# Antibody contacts on the strands of bacterial HU: a substitution-by-substitution walkthrough

Target, DNA-binding protein HU from bacteria: MKKTASNDNLVTKMEIVRDLAKKSKLTHSVAKDILNNLLDIIERNLKKEKRLQIIGFGSFYTKLRSARTAINPNTRKPVQVPEKKLVKFAPGKALREAVNKK

Starting design, antibody Fv with heavy and light variable chains: VH: EVQLVESGGGLVQPGGSLRLSCAASGFIFSNNRMHWVRQAPGKGLEWVSAISSDSDLIYYADSVKGRFTISRDNSKNTLYLQMNSLRAEDTAVYYCARFNFEPPITEIDGTVWGQGTLVTVSS VL: DIQMTQSPSSLSASVGDRVTITCQASQDVINNLNWYQQKPGKAPKLLIYDADNLETGVPSRFSGSGSGTDFTFTISSLQPEDIATYYCQQSLVYPWTFGQGTKVEIK

Here is the predicted structure of the unmutated complex.
């Protein structure tokens, strides 16, 4: 099983799947499918610019960075930067408080 | 100079139709999401509709869904609002706007409103 | 839809006074709250975006604060040219929604 060289400051997708499987009494394969489906649901709703709100945890949403003019530092000429959807996560009050509890 | 100029307002009877235009200049229109916002006389602001730069995403206020159609012609730097089945409560000054709420924002890239065009729906 | 409620609906103050307007959202809008000034016969002008960022060219006497559902707009020292109606507006989700407005007058 895992015995070596994990980074104590990092929890990977596979470690999440293992913990989910253990806590939910599922196989690793089923737990992985559930996690992948959740991530897919988040992605699909963000593409539609919907807020995905998980009460007691936080919200995923998008914010539009409008098109703008910037200066290329190498050529010193104007460059048009197109609009871009920025993906954001806003922690809810319960999560923010939980992180600061003993 | 960034400028938005609305046109096409006027007097129309209930049930009638009207097409508003918004001519844009001073920025790359085809790169920007555009909006319509209206204000009934003596009343507050009401967001009406938005259209993405490529027209793939379109949104409407519930009060206008099924009656109004937002569109754009990027080759003409023009935003449109087709208003059908007009009602007295659609009477308002209609503004087109470009919004920018994500820093950094330069003088050219900031939020811009047109001066508005009046639509009056009356018998 | 997210409803925006401003308070007060109108106020009168003297030149130099500190003016405070509040805006309450019916749902958490995080920091996606913007403030506009509108003078009679003119289009609205953005003053504050994302709760506390000053738009380019807006005087520093204007400021905003808050997050979640409760937001505050402040004019630190009211000037004669600040006579206008002020609106808050959420930009988190469509349909975007505005407060009903606050009319500010000079005594």

## The site on HU

HU is a small bacterial protein that binds DNA, and the face used here is rich in positive charge. The starting antibody sat mostly on HU's strands and the loops beside them. Among the HU residues it touched were the basic K48, R51, K63, R65, R68 and K88, the acidic E49 and E83, and a few less polar ones such as Y61, L64, L86 and A90.

The heavy chain covered most of this. Its R33 paired with HU's E49 through opposite charges and also made a backbone hydrogen bond to E83. Heavy S53 and Y59 added hydrogen bonds to E83, E49 and the backbone of K48, while heavy E102 paired with K88. On the light chain, D50 formed a salt bridge with K63, N32 hydrogen-bonded to the same lysine, and I30 and L92 rested against Y61.

Nothing here was measured: a computer model built each complex, and the effects on binding were predicted by scoring those models. Residues are numbered straight along each chain. Each substitution was made on the parent sequence, meaning the best design up to that point.

## The rims: CDR-H3 and CDR-L3

The first design carried heavy P104→D, in CDR-H3, and was predicted to leave binding about unchanged. P104 had only grazed HU's R68, and D104 did no more than that. An acid near an arginine looks attractive on paper, but no salt bridge formed in the model. Elsewhere, heavy D109 picked up a hydrogen bond to T69, while heavy N31 lost its contact with A67 and heavy E102 lost those with K63 and L86. The parent sequence stayed as it was.

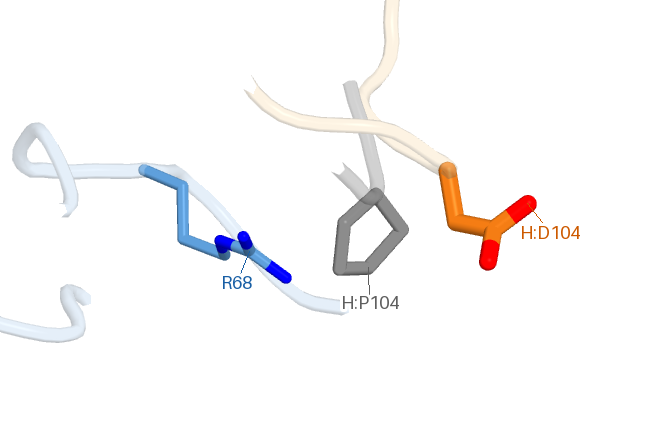
Close-up of heavy P104→D, with the old side chain in gray, the new one in orange and HU's R68 in blue. The close-ups each come from a single predicted structure, whose polar contacts are dashed; the discussion ignores those that don't recur across predictions.

Next came light Y94→R, in CDR-L3, and this too was predicted to make no real difference to binding. Y94 had lightly touched HU's E49. R94 made a salt bridge with that residue and a hydrogen bond to its backbone, as suits a positive side chain next to a negative one. Heavy E102 and F101 also gained contacts with K63, but light N32 lost its hydrogen bond there. The contacts alone do not explain why such visible gains brought no predicted benefit. Y94 was kept.

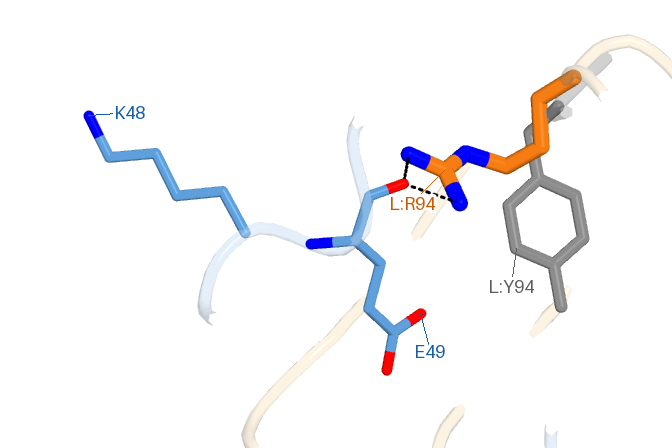
Close-up of light Y94→R beside HU residues K48 and E49.

## CDR-H1 against Q80, V81 and P82

Heavy N31→F, in CDR-H1, was predicted to improve binding, and it was carried forward into the parent sequence. N31 had touched only A67 of HU. F31 lay against Q80, V81 and P82 instead, and its backbone paired with that of E83. Heavy S53 gained further contact with E83, and heavy T106 a hydrogen bond to T69. Not everything went the same way, since heavy E102 lost its salt bridge with K88 and its contacts with K63 and L86. A likely reason for the net gain is that a large aromatic side chain covers V81 and P82 better than a small polar one.

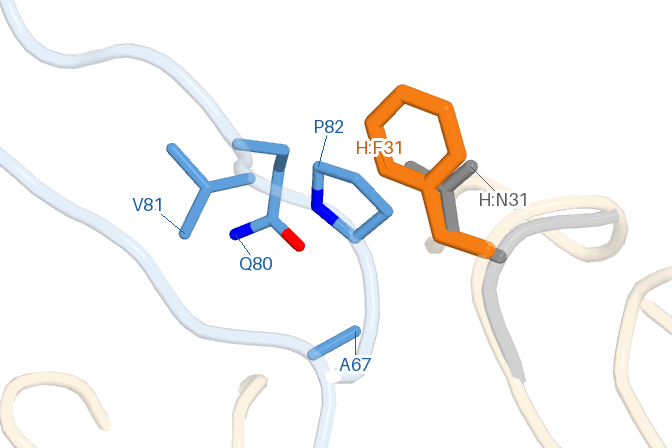
Close-up of heavy N31→F with HU residues A67, Q80, V81 and P82.

The same position was then changed by heavy F31→M, which was predicted to impair binding. M31 still touched Q80 and P82, and it reached A67, but it lost V81 and the backbone pairing with E83. Heavy S53 lost its added contacts with E83 as well. Heavy E102 recovered its salt bridge with K88, which evidently did not make up the difference in the prediction. Methionine is nonpolar too, so greasiness alone seems not to be enough here; the aromatic ring probably matters. F31 remained in place.

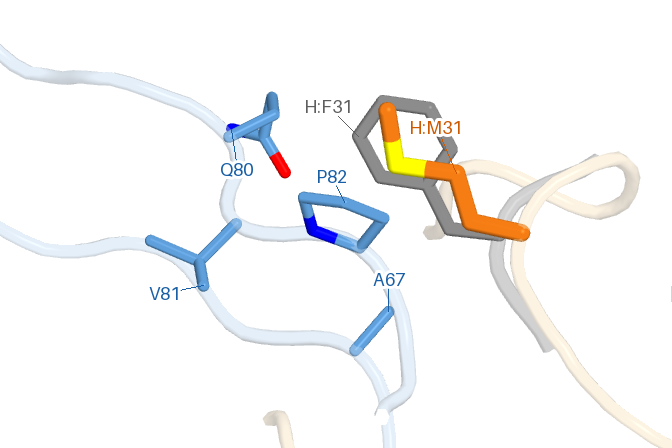
Close-up of heavy F31→M with HU residues A67, Q80, V81 and P82.

Two residues along, heavy R33→P was predicted to impair binding severely. R33 had held a salt bridge with HU's E49, lain against L64 and made a backbone hydrogen bond to E83. For P33 the model gave no position reliable enough to read contacts from, so the new interface cannot be described in detail. What is certain is that proline carries no charge to set against E49, and losing that pairing probably accounts for part of the damage. The parent sequence kept its arginine.

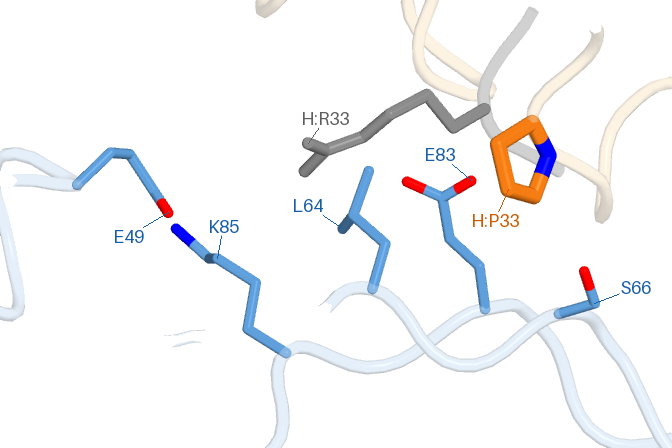
Close-up of heavy R33→P with HU residues E49, L64, S66, E83 and K85.

## CDR-H2 by the lysines, with CDR-L1 and CDR-H3 alongside

Heavy L57→N, in CDR-H2, was predicted to improve binding, and N57 joined F31 in the parent sequence. L57 had rested on HU's E49, a charged residue that offers a nonpolar side chain little. N57 made a hydrogen bond to the backbone of K47 and another to K85, and heavy Y59 now packed against E49. In exchange, heavy T106 lost its contacts with T69. The reasonable inference is that a polar side chain suits this lysine-lined spot better than a greasy one.

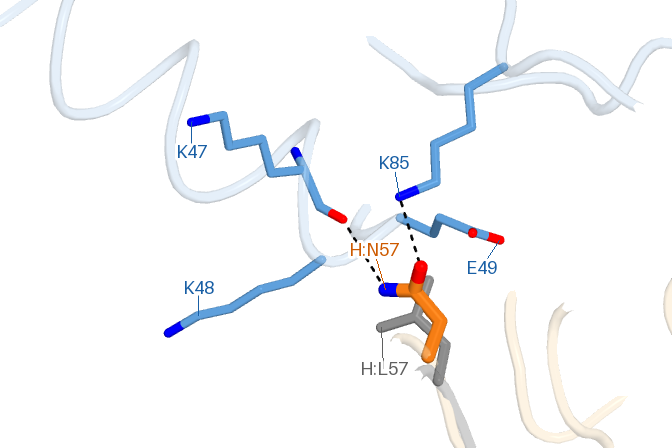
Close-up of heavy L57→N with HU residues K47, K48, E49 and K85.

Across on the light chain, I30→F in CDR-L1 was predicted to leave binding much as it was. I30 had sat against Y61 and A90 of HU. F30 kept both and extended to R51 and S59, but light L92 gave up its own contact with R51. The larger ring may simply have taken over a surface that a neighbour already covered. I30 stayed.

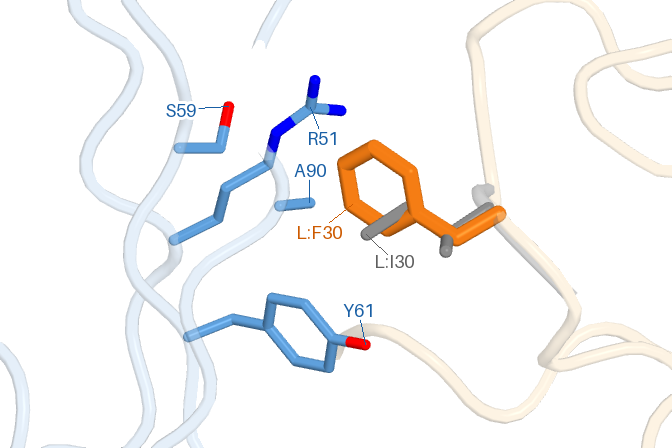
Close-up of light I30→F with HU residues R51, S59, Y61 and A90.

Heavy E102→T, in CDR-H3, was likewise predicted to have little effect on binding. In this parent sequence E102 only lay against R65, having lost its salt bridge with K88 when F31 came in. T102 grazed K63, L64, R65 and S66, and heavy T106 regained its contacts with T69. Since E102 was no longer paired with any HU residue, its negative charge was probably contributing little. The glutamate was retained.

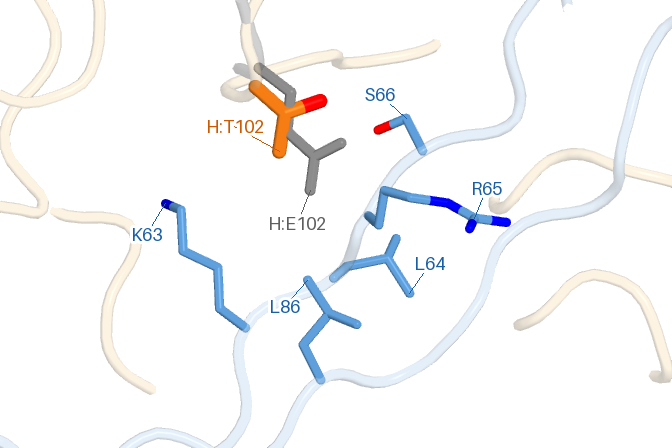
Close-up of heavy E102→T with HU residues K63, L64, R65, S66 and L86.

Heavy N57→V returned to CDR-H2 and was predicted to impair binding severely. N57 had been hydrogen-bonded to the backbone of K47 and to K85. V57 lost both and only brushed E49 and K85. Valine's side chain cannot form hydrogen bonds, which fits the size of the predicted drop and agrees with the earlier gain when asparagine replaced leucine. N57 was kept.

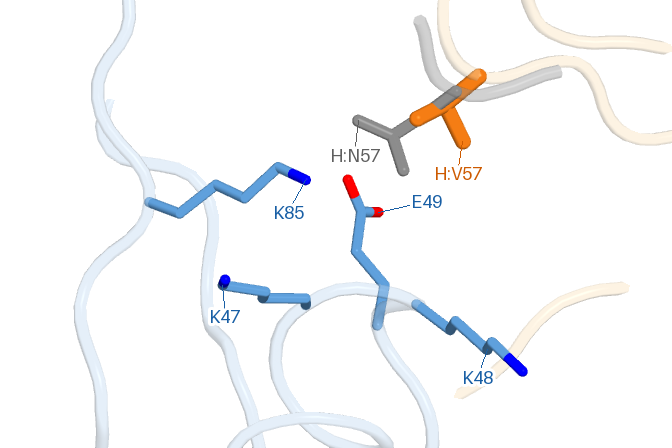
Close-up of heavy N57→V with HU residues K47, K48, E49 and K85.

## The light chain around R51, K63 and Y61

Light V93→I, in CDR-L3, was predicted to leave binding about the same. V93 only skimmed HU's R51, and so did I93. One more carbon on a side chain with so little contact had little to work with, and no other contact changed noticeably. The parent sequence was untouched.

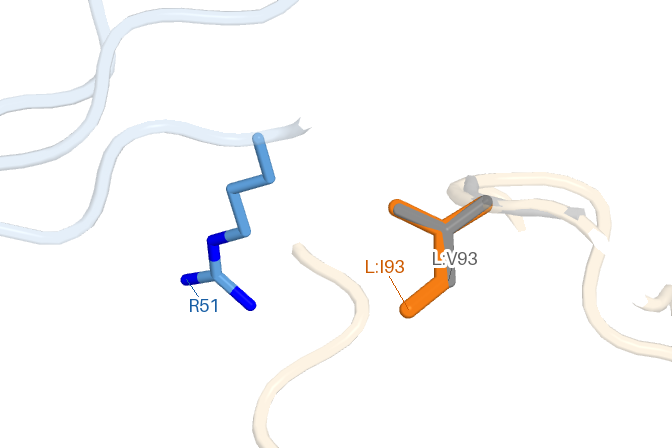
Close-up of light V93→I beside HU's R51.

At the same position, light V93→T was also predicted to be neutral for binding. T93 again made only slight contact with R51, and its polar group found no hydrogen bond there. Heavy I105 and T106 moved into contact with T69, without a predicted benefit. Small uncharged side chains thus appeared interchangeable at this point, and V93 remained.

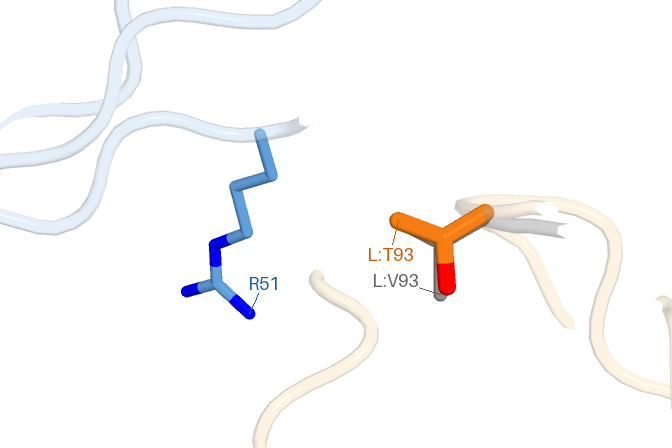
Close-up of light V93→T beside HU's R51.

In CDR-L1, light N32→Y was predicted to bring no clear change in binding. N32 had hydrogen-bonded to HU's K63. Y32 gave that up for a hydrogen bond to Y61 and packed against both Y61 and K63. Heavy N100, I105 and T106 gained contacts with A67 and T69, while light I30 lost A90. One set of contacts seems to have been traded for another of similar predicted worth, and N32 was kept.

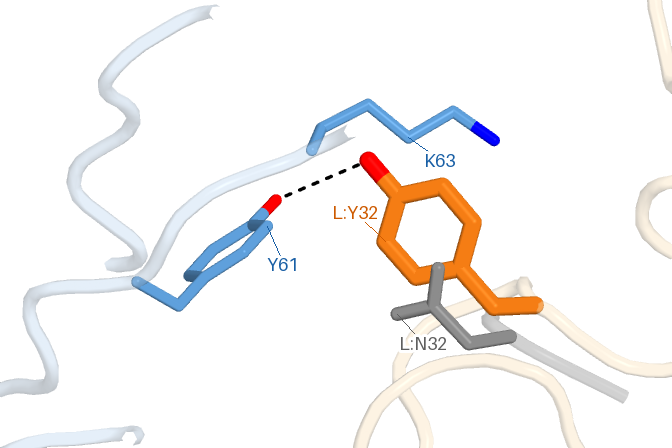
Close-up of light N32→Y with HU residues Y61 and K63.

Light D28→G, also in CDR-L1, was predicted to leave binding essentially unaltered. D28 touched HU's R51 through a backbone hydrogen bond, and G28 made the same one. Glycine has no side chain to speak of, so the aspartate's charge was probably not doing much for this contact, even with an arginine opposite. D28 stayed in the parent sequence.

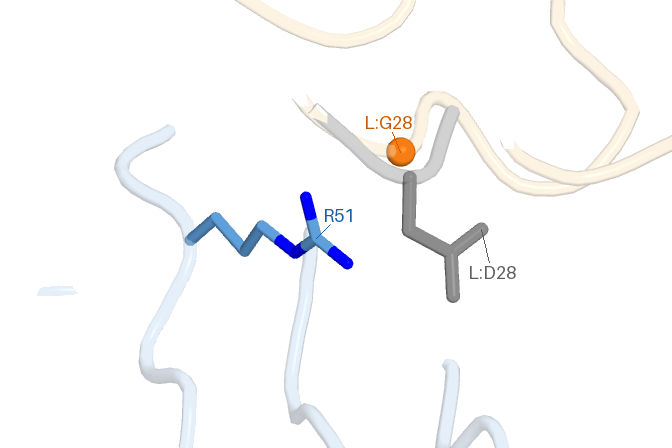
Close-up of light D28→G beside HU's R51.

## Back to CDR-H1, then CDR-L3 and CDR-H3

Heavy F31→Y was predicted to hold binding at about the same level. Y31 kept every contact that F31 had made: Q80, V81 and P82 on its side chain's surface, and the backbone pairing with E83. The two residues share an aromatic ring, and the added hydroxyl found no hydrogen bond on HU. That fits the idea that the ring is what counts here. F31 was retained.

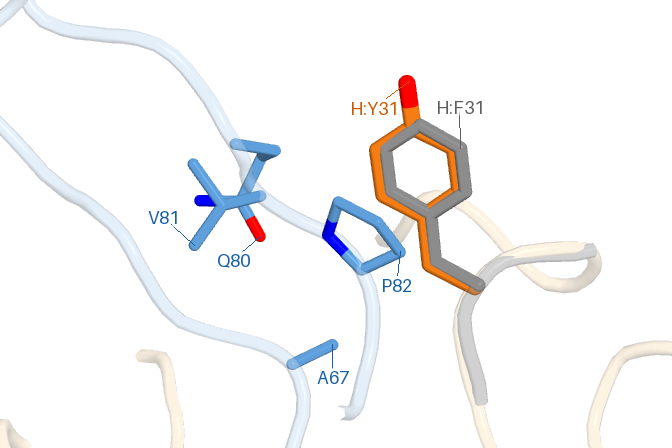
Close-up of heavy F31→Y with HU residues A67, Q80, V81 and P82.

Light V93→R was predicted to impair binding. Where V93 had skimmed R51, R93 kept no lasting contact with HU at all. Backbone hydrogen bonds disappeared elsewhere too: heavy R33 to E83, heavy F99 to S66 and light D28 to R51. Heavy N57 and E102 gained contacts with E49 and S66, but these did not compensate in the prediction. Placing a positive charge near R51 probably caused repulsion, which the uncharged isoleucine and threonine would not. V93 was kept.

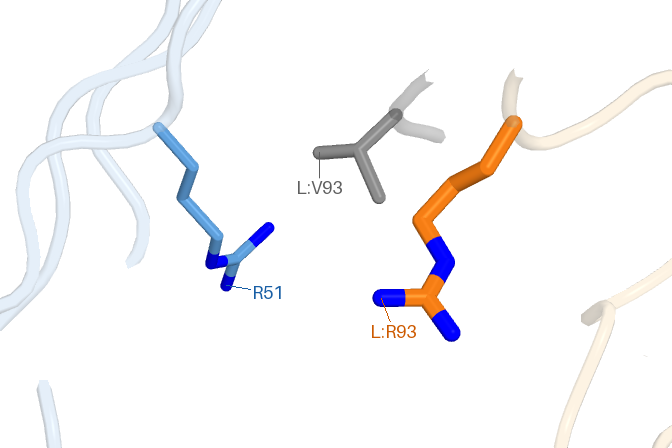
Close-up of light V93→R beside HU's R51.

One residue back, light L92→D was predicted to impair binding as well. L92 had rested on R51 and Y61. D92 formed a salt bridge with R51 but no longer touched Y61, and light I30 lost A90. Heavy T106 gained contacts with T69. The new charge pair was apparently worth less, by the model's reckoning, than the nonpolar contact it replaced. The parent sequence kept L92.

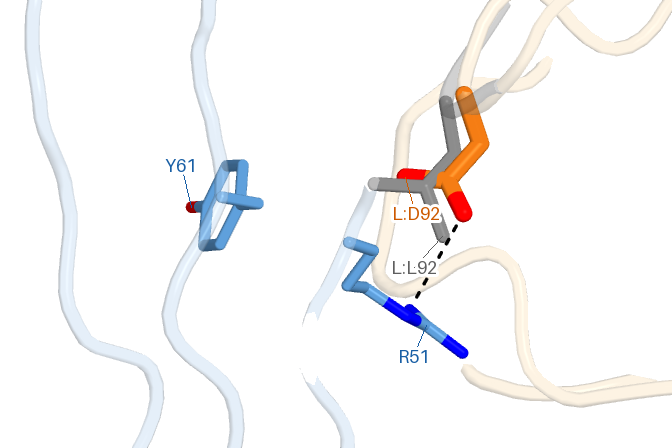
Close-up of light L92→D with HU residues R51 and Y61.

Heavy D109→Q, in CDR-H3, was predicted to change binding very little. D109 had lain against R68 and hydrogen-bonded to T69, both its side chain and its backbone. Q109 stayed on R68 and switched to the backbone of A67. Light Q27 gained a hydrogen bond to R51, and heavy F99 lost its backbone one to S66. Both side chains are polar, and one set of hydrogen bonds seems to have stood in for the other. D109 remained.

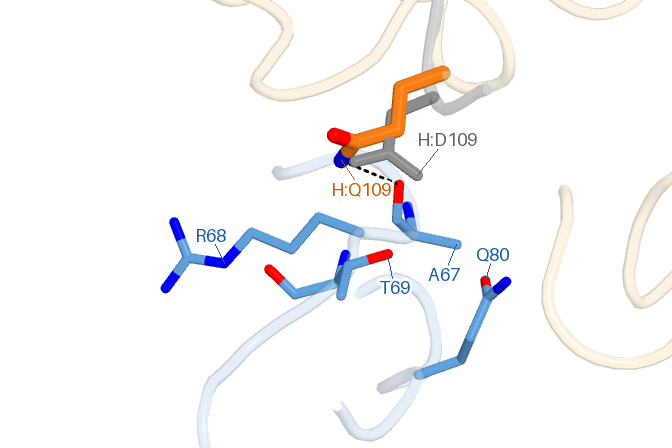
Close-up of heavy D109→Q with HU residues A67, R68, T69 and Q80.

## The resulting antibody

The best design overall was the parent sequence as it then stood, which differs from the starting antibody by heavy N31→F/L57→N. Its predicted improvement over the start was large, although the modelled interface is only moderately certain. In that model, heavy R33 forms salt bridges with both E49 and E83.

Best design, heavy and light variable chains: VH: EVQLVESGGGLVQPGGSLRLSCAASGFIFSFNRMHWVRQAPGKGLEWVSAISSDSDNIYYADSVKGRFTISRDNSKNTLYLQMNSLRAEDTAVYYCARFNFEPPITEIDGTVWGQGTLVTVSS VL: DIQMTQSPSSLSASVGDRVTITCQASQDVINNLNWYQQKPGKAPKLLIYDADNLETGVPSRFSGSGSGTDFTFTISSLQPEDIATYYCQQSLVYPWTFGQGTKVEIK

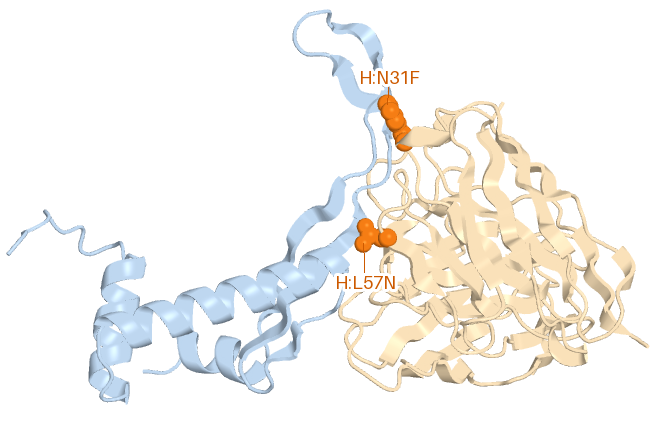
The whole final complex, with HU in pale blue, the antibody in pale orange and the side chains that differ from the start as orange spheres.

## What this site wants from a binder

The predictions favor an aromatic side chain at heavy position 31, lying over Q80, V81 and P82. Phenylalanine and tyrosine came out level there, with methionine and asparagine behind. At heavy 57 they favor a polar residue that can hydrogen-bond near K47 and K85: asparagine was predicted to be better than leucine and far better than valine. Heavy 33 should stay arginine, facing the acidic E49 and E83, though proline was the only alternative tried.

On the light chain, position 92 is best left nonpolar against Y61 and R51, since a salt bridge with R51 did not repay the loss. Position 93 accepts small uncharged residues, but arginine beside R51 is best avoided. Several positions looked tolerant: light 28, 30, 32 and 94, and heavy 102, 104 and 109, at least for the single replacement tried at each.

The broader lesson is that a new contact is not automatically a gain. Several substitutions added a salt bridge or hydrogen bond without any predicted benefit, often while contacts elsewhere were lost. The predictions favor matching each spot's character, and checking what the rest of the interface gives up in return.